Student: A tryptophan, the only one in the flagellar export chaperone FliS from an unclassified Marinobacterium, lies in the helical site this antibody Fv is designed against.

The target is: MFLAQRALHNYNTIDTDAKASFATPYQLTQMLFAGAMKSLALVPVLMERKEFATCAKEVTRSVGIINGLRESLDLSQGELAENLYELYSYMTREIVRAHREKDPEAVRKVRALLAEIDEAWNQIPIELRG

The starting design is: VH: EVQLVESGGGLVQPGGSLRLSCAASGFILGVYDMHWVRQAPGKGLEWVGWIQAVLGKTNYADSVKGRFTISADTSKNTAYLQMNSLRAEDTAVYYCARDSIAPGHGGLLVYVLSYWGQGTLVTVSS VL: DIQMTQSPSSLSASVGDRVTITCRASQDISYYLAWYQQKPGKAPKLLIYSASSLQSGVPSRFSGSGSGTDFTLTISSLQPEDFATYYCQQRLKTPLTFGQGTKVEIK

The predicted pose of the binder on its target:
Amino acid sequence: MFLAQRALHNYNTIDTDAKASFATPYQLTQMLFAGAMKSLALVPVLMERKEFATCAKEVTRSVGIINGLRESLDLSQGELAENLYELYSYMTREIVRAHREKDPEAVRKVRALLAEIDEAWNQIPIELRG
Amino acid sequence: EVQLVESGGGLVQPGGSLRLSCAASGFILGVYDMHWVRQAPGKGLEWVGWIQAVLGKTNYADSVKGRFTISADTSKNTAYLQMNSLRAEDTAVYYCARDSIAPGHGGLLVYVLSYWGQGTLVTVSS
Amino acid sequence: DIQMTQSPSSLSASVGDRVTITCRASQDISYYLAWYQQKPGKAPKLLIYSASSLQSGVPSRFSGSGSGTDFTLTISSLQPEDFATYYCQQRLKTPLTFGQGTKVEIK
Repeated sequence: MFLAQRALHNYNTIDTDAKASFATPYQLTQMLFAGAMKSLALVPVLMERKEFATCAKEVTRSVGIINGLRESLDLSQGELAENLYELYSYMTREIVRAHREKDPEAVRKVRALLAEIDEAWNQIPIELRG
Repeated sequence: EVQLVESGGGLVQPGGSLRLSCAASGFILGVYDMHWVRQAPGKGLEWVGWIQAVLGKTNYADSVKGRFTISADTSKNTAYLQMNSLRAEDTAVYYCARDSIAPGHGGLLVYVLSYWGQGTLVTVSS
Repeated sequence: DIQMTQSPSSLSASVGDRVTITCRASQDISYYLAWYQQKPGKAPKLLIYSASSLQSGVPSRFSGSGSGTDFTLTISSLQPEDFATYYCQQRLKTPLTFGQGTKVEIK
């Protein structure tokens, strides 16, 4: 089981786990981005509405997913893998800090950074999506 | 649409200083490395350095270490090249460039330097 | 630092010619090599990355080969728009050094 598949399993329903069992590596990563993007959209709204229990749950989910993305990297692949590892580490630290300090704009900024990586992933030509 | 626009070039005396700007649009500065590459008149390309704006990481060619500083202001979506102790050999067109992510050998993702600005000329002369 | 050496420094060719440019790295860079085309007064344009992968929008007459220390850019049938200077760049580690360039001129 790939690290990304394990991360998705830990934070999703059985239906999502069944899809992950048949997904290509590209599709697994796409599912992780979609999950993280969804949770990070909710966090700042939940903070602003002072729904802190639900907010903490979404923070935990997003951090877990981003950690899964980070751990799926092969650092022997050079500078891109090293930079993504550090960027994902930064994102998890910043989400935790923003949650602790009730800083919804910091969460929106982290989500915007993740969206740039997600967009690059989505631009891979279909014939190269293994 | 990704665009990079350099500015701040001009004439400066040896020993002087100049700051170049690279204004970015169509993407958020900070995910991709931003590069400075220069080209002396009639000469080849020389990599100057890069910054990863979010991580604060930089790296420089030996020819500019200690004299040039690359920085970024993510709130302005702009990268900068601060050039100090300028010499005649620093005369060049200065390009900023952004990495992109592309499928490389074996389907693994790699950086490629696919977006370039128009360049700005720096002339170091008495 | 990894030095990149291109050969030849210049060449003259006719439209339709097969053109080959070589690039040698001072140490093993695996396939972490890019090729760029530059026309006078313009920014460089990426042609090839990872030694042999064709950048989107680049004509198929361009091809790259090699790994390790020896690399080749080939233009299978030179076109009028291909008269330019070509640069290789190693992408393995900083400083991300360029070759000296190869000027392709009309004969």

Tutor: That is target W121, and the site around it mixes hydrophobic residues with glutamates. Numbering is sequential along each chain. All structures and outcomes here are computed, and none is measured.

Student: Heavy L55 in CDR-H2 rests on target E86 and L87, while light Y31 has no steady contact. What does heavy L55Y + light Y31G do?

Tutor: The mutant ranks far worse than the start and has no reliable pose. Tyrosine may fit poorly where leucine sat, but the light replacement could also be responsible.

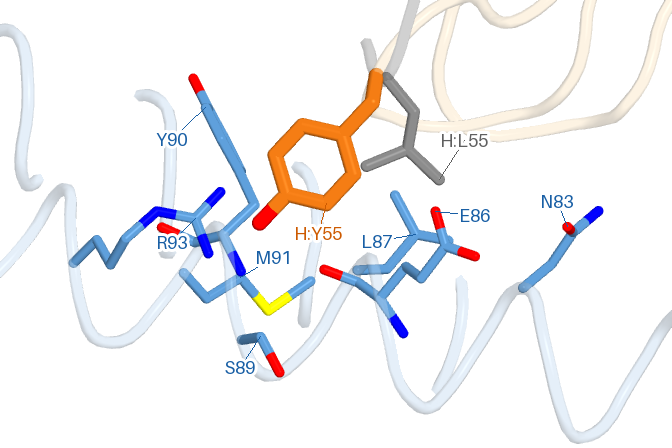
Heavy L55Y near target E86, L87 and Y90, with the old side chain gray, the new one orange and target residues blue. In every panel, a dashed line is a polar contact in that particular model; some don't hold up in repeat predictions, and the text doesn't count them.

Student: In CDR-H3, heavy V110 grazes target L80, and heavy Y111 lies against E79 and L80 while hydrogen bonding to N83. How about V110L + Y111W?

Tutor: Predicted affinity decreases, and the model cannot place the antibody with confidence. Enlarging both neighbors might crowd the area around L80.

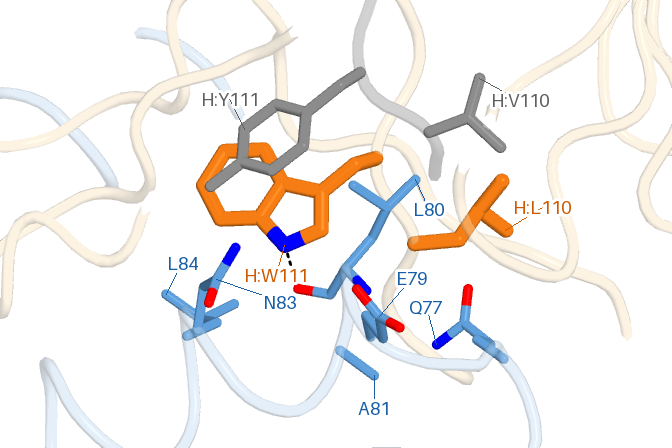
Heavy V110L + Y111W beside target E79, L80 and N83.

Student: Heavy V31 in CDR-H1 touches target L113 and E116, and heavy G56 has no steady partner. What about V31F + G56D?

Tutor: The ranking is essentially unchanged, so the start stays. The pose shifts, F31 meets target Y90, K109 and L113, and D56 finds no partner. Heavy R98 gains a salt bridge to E116, but heavy I28 loses its backbone hydrogen bond there and heavy V54 leaves L87. Gains and losses may cancel.

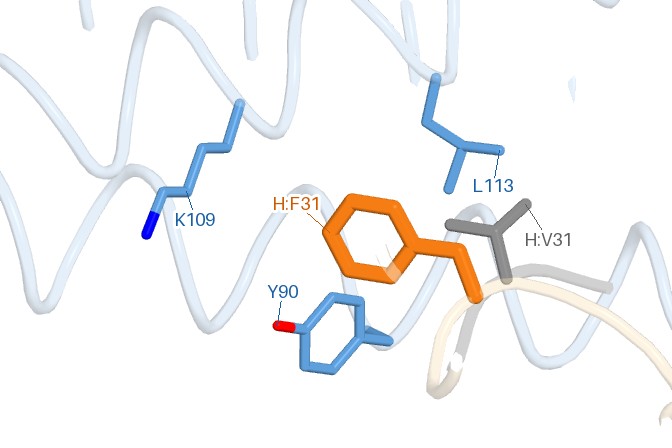
Heavy V31F with target Y90, K109 and L113.

Student: Heavy P103 brushes target L128, and heavy L108 leans on Q77. How does P103V + L108T fare?

Tutor: It is disfavored by the calculation, with no dependable pose. Losing proline could loosen CDR-H3, and threonine offers less nonpolar surface than leucine.

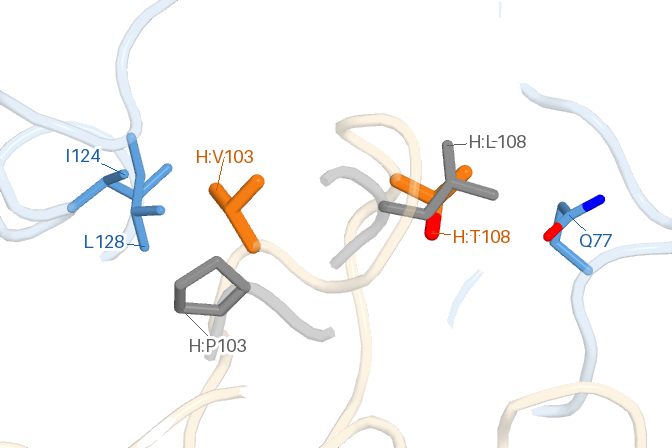
Heavy P103V + L108T near target Q77, I124 and L128.

Student: Heavy L109 sits against target W121 and I124. What happens with heavy V31I + L109P, which also changes the valine on L113 and E116?

Tutor: Predicted affinity decreases sharply, and the placement is uncertain. Proline could distort the loop and give up leucine's hydrophobic contacts, though its effect cannot be separated from that of V31I.

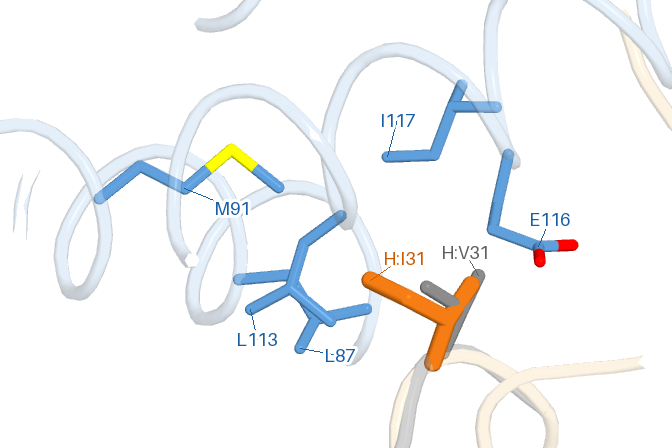
Heavy V31I near target L87, L113, E116 and I117.

Student: Heavy I28 touches target A112, and its backbone hydrogen bonds to E116. What about heavy I28T + L108I, changing the leucine on Q77 too?

Tutor: The modelled interface improves greatly, making this the best design so far, and both replacements carry forward. T28 only skims E116, while I108 keeps Q77. Heavy V31 now reaches L87, and heavy P103 reaches Q123. The loops may settle better, but the contacts do not reveal which replacement matters.

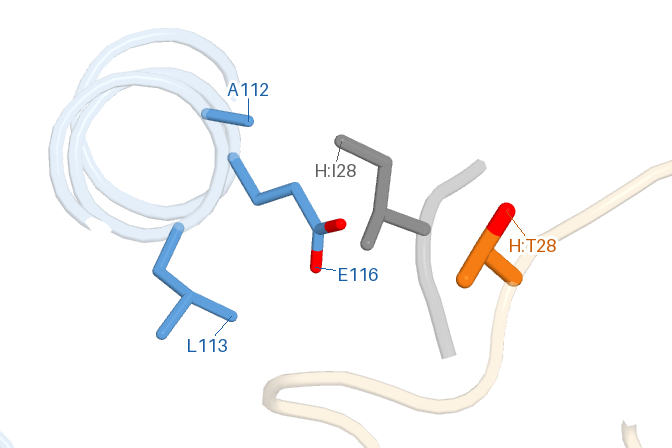
Heavy I28T with target A112, L113 and E116.

Student: From there, with heavy I108 on target Q77 and heavy V110 just reaching L80, what does I108D + V110L give?

Tutor: It ranks far worse, without a trustworthy pose. Aspartate may be unwelcome so near target E79. V110L has also now appeared in two disfavored mutants, so either could be at fault.

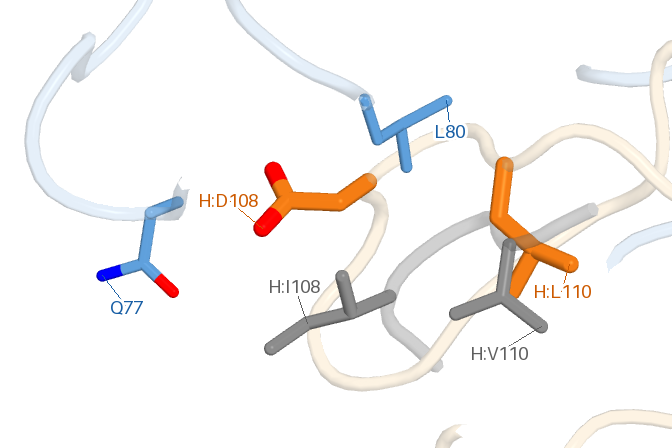
Heavy I108D + V110L beside target Q77 and L80.

Student: Heavy Y32 lies against target E116, and heavy Y111 still meets E79, L80 and N83. And Y32L + Y111H?

Tutor: The modelled interface deteriorates and the pose moves. L32 has no steady contact. H111 touches L80 and hydrogen bonds to its backbone, but loses E79 and N83. Heavy W50 also loses E79. The tyrosines seem to supply reach and polar contacts that these smaller residues cannot match.

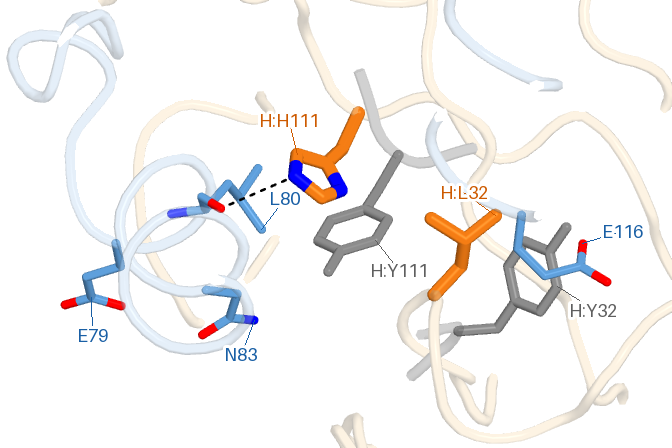
Heavy Y32L + Y111H with target E79, L80, N83 and E116.

Student: Heavy I101 spans target L80 and A120, while light L92 grazes G78 and E79. What follows from heavy I101V + light L92G?

Tutor: A large decrease in predicted affinity. V101 keeps L80 but loses A120, and G92 has no steady contact. Although heavy Y32 picks up A120, heavy V31 leaves L87 and heavy W50 leaves E79. Isoleucine's extra carbon may be needed to span the gap, though the light change could contribute.

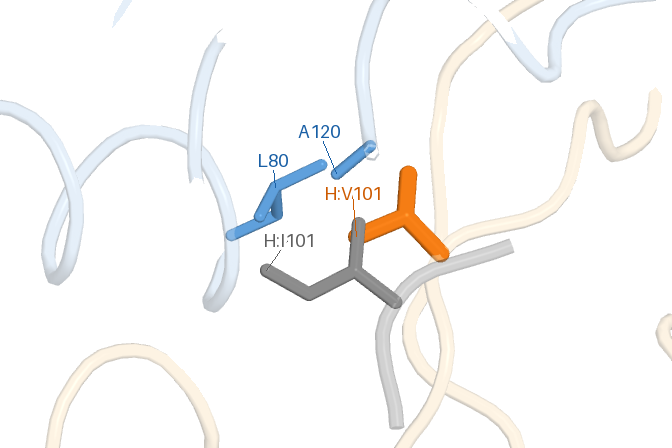
Heavy I101V with target L80 and A120.

Student: Heavy G30 lightly touches target L113, and heavy G107 does the same at I124 and L128. How does G30L + G107A rank?

Tutor: Far worse. A107 settles against I124, but L30 finds no partner, and heavy V31 loses L87 and I117. Glycine permits backbone shapes that other residues resist, so one or both loops may depend on it.

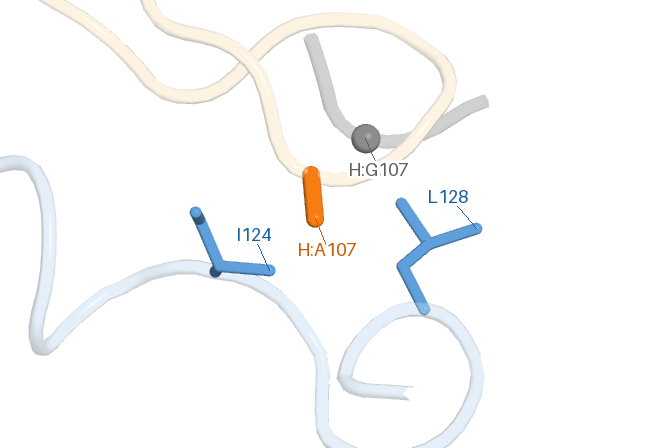
Heavy G107A near target I124 and L128.

Student: Heavy V31 now contacts target L87, L113, E116 and I117, and heavy V54 contacts L87, Y90 and L113. What about V31Y + V54I?

Tutor: The calculation strongly disfavors it. Y31 touches A112 and L113 and hydrogen bonds to the backbone of K109, while I54 keeps only Y90. Both leave L87. Enlarging them together may keep them from sharing this hydrophobic patch.

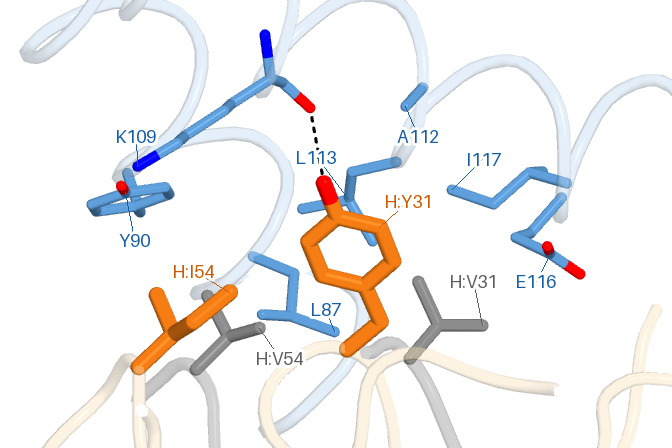
Heavy V31Y + V54I with target L87, Y90, K109, A112 and L113.

Student: Heavy L55 rests on target E86 and L87, and heavy L109 on A120, W121 and I124. What does L55E + L109M do?

Tutor: Predicted affinity decreases steeply, and no pose is convincing. Glutamate beside target E86 would plausibly be repelled, and flexible methionine may fit less snugly than leucine.

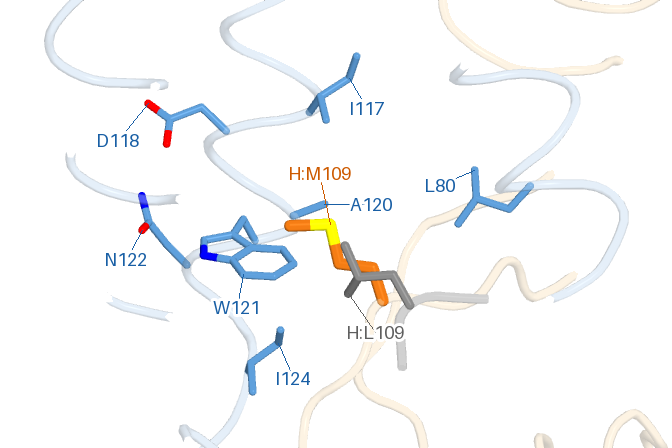
Heavy L109M near target A120, W121 and I124.

Student: Heavy G104 brushes target L128. What if it changes along with the tyrosine on E79, L80 and N83, as heavy G104F + Y111W?

Tutor: This mutant ranks worse, in a shifted pose. F104 has no steady contact. W111 meets L80 and L84 and hydrogen bonds to the L80 backbone, but the bond to N83 is gone. Light T94 gains a hydrogen bond to E79 as heavy W50 loses one. The added bulk seems to rearrange the interface to no advantage.

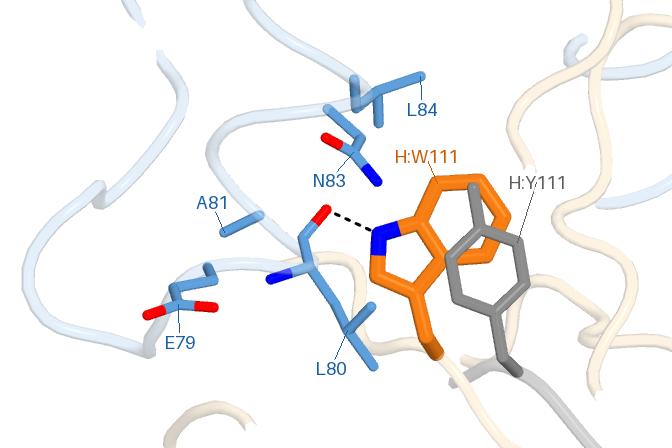
Heavy Y111W with target E79, L80, N83 and L84.

Student: And heavy L55A + Y111F, trimming that same tyrosine and the leucine on target E86 and L87?

Tutor: The modelled interface deteriorates severely, and the pose shifts again. A55 loses both partners. F111 lies against L80, N83 and L84, but has no hydroxyl to bond with N83. Either loss could matter.

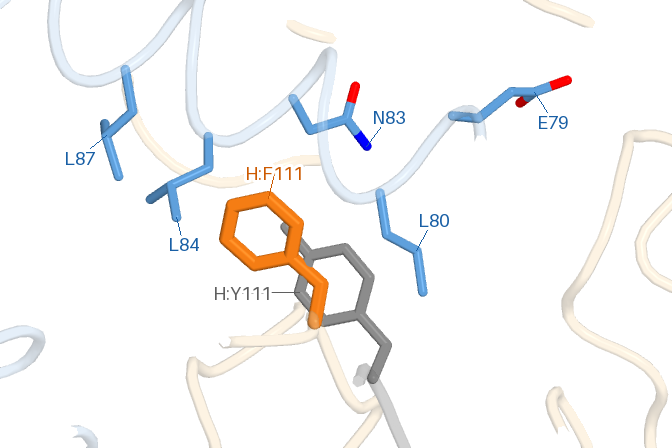
Heavy Y111F with target L80, N83 and L84.

Student: Heavy D33 hydrogen bonds to target N83 and sits near the like-charged E79. With heavy V31 on L87, L113, E116 and I117, what about V31F + D33K?

Tutor: Predicted affinity increases greatly, and this becomes the best design so far. K33 forms a salt bridge with E79, and F31 meets Y90, K109 and L113. Heavy Q52 now hydrogen bonds to N83 and heavy Y32 to E116, although heavy W50 loses E79 and heavy V54 loses L87. Turning repulsion into attraction is a likely reason. V31F made little difference earlier, but its partner and background differed, so lysine cannot take sole credit.

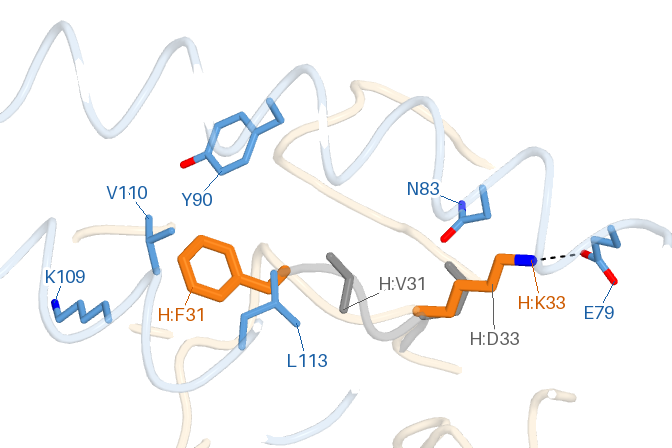
Heavy V31F + D33K with target E79, N83, Y90, K109 and L113.

Student: With heavy F31 on target Y90, K109 and L113, and heavy G107 skimming I124 and L128, how does F31L + G107A fare?

Tutor: It ranks far worse, and its pose is unresolved. Leucine may cover that patch less well than phenylalanine, but G107A also belonged to an earlier strongly disfavored mutant.

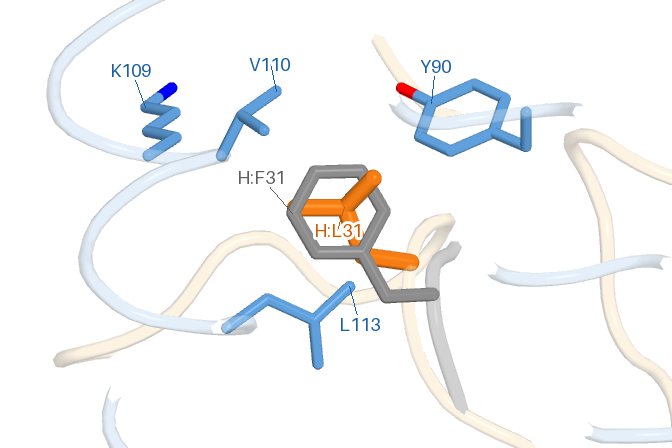
Heavy F31L near target Y90, K109 and L113.

Student: Which design ranks best overall?

Tutor: The one carrying heavy I28T + V31F + D33K + L108I, with the light chain unchanged. It ranks far better than the start, and its interface is predicted with confidence.

Its sequence is: VH: EVQLVESGGGLVQPGGSLRLSCAASGFTLGFYKMHWVRQAPGKGLEWVGWIQAVLGKTNYADSVKGRFTISADTSKNTAYLQMNSLRAEDTAVYYCARDSIAPGHGGILVYVLSYWGQGTLVTVSS VL: DIQMTQSPSSLSASVGDRVTITCRASQDISYYLAWYQQKPGKAPKLLIYSASSLQSGVPSRFSGSGSGTDFTLTISSLQPEDFATYYCQQRLKTPLTFGQGTKVEIK

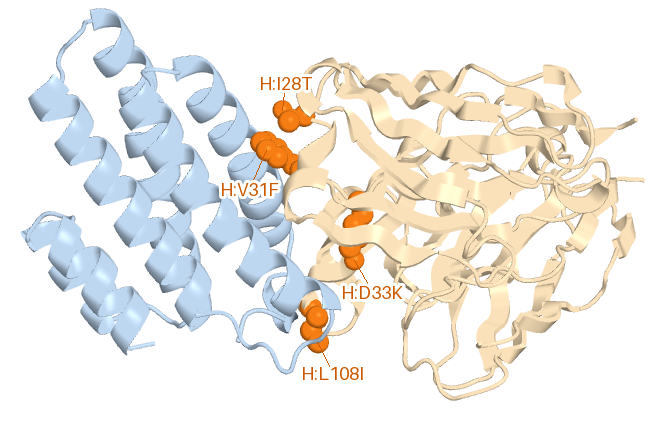
The whole final complex, with the target pale blue, the binder pale orange and side chains that differ from the start as orange spheres.

Student: What does this target want from a binder?

Tutor: The predictions favor positive charges facing its glutamates: heavy K33 at target E79, heavy K57 at E86 and heavy R98 at E116. They also favor well-fitted hydrophobic side chains, with heavy F31 on Y90 and L113, heavy V54 on Y90, heavy L55 on L87, and heavy I101 and L109 on L80 and A120. Heavy P103 and L109 cover I124, and heavy I108 rests on Q77. Polar groups complete the fit, with heavy Y111 and Q52 hydrogen bonding to N83 and heavy Y32 to E116.

The calculation disfavors mutants that put acids at heavy 55 or 108, shorten heavy L55 or I101, replace heavy L109 or Y111, enlarge heavy V110, or add side chains to heavy G30, G104 or G107. Since replacements always come in pairs here, each of those cautions is an inference.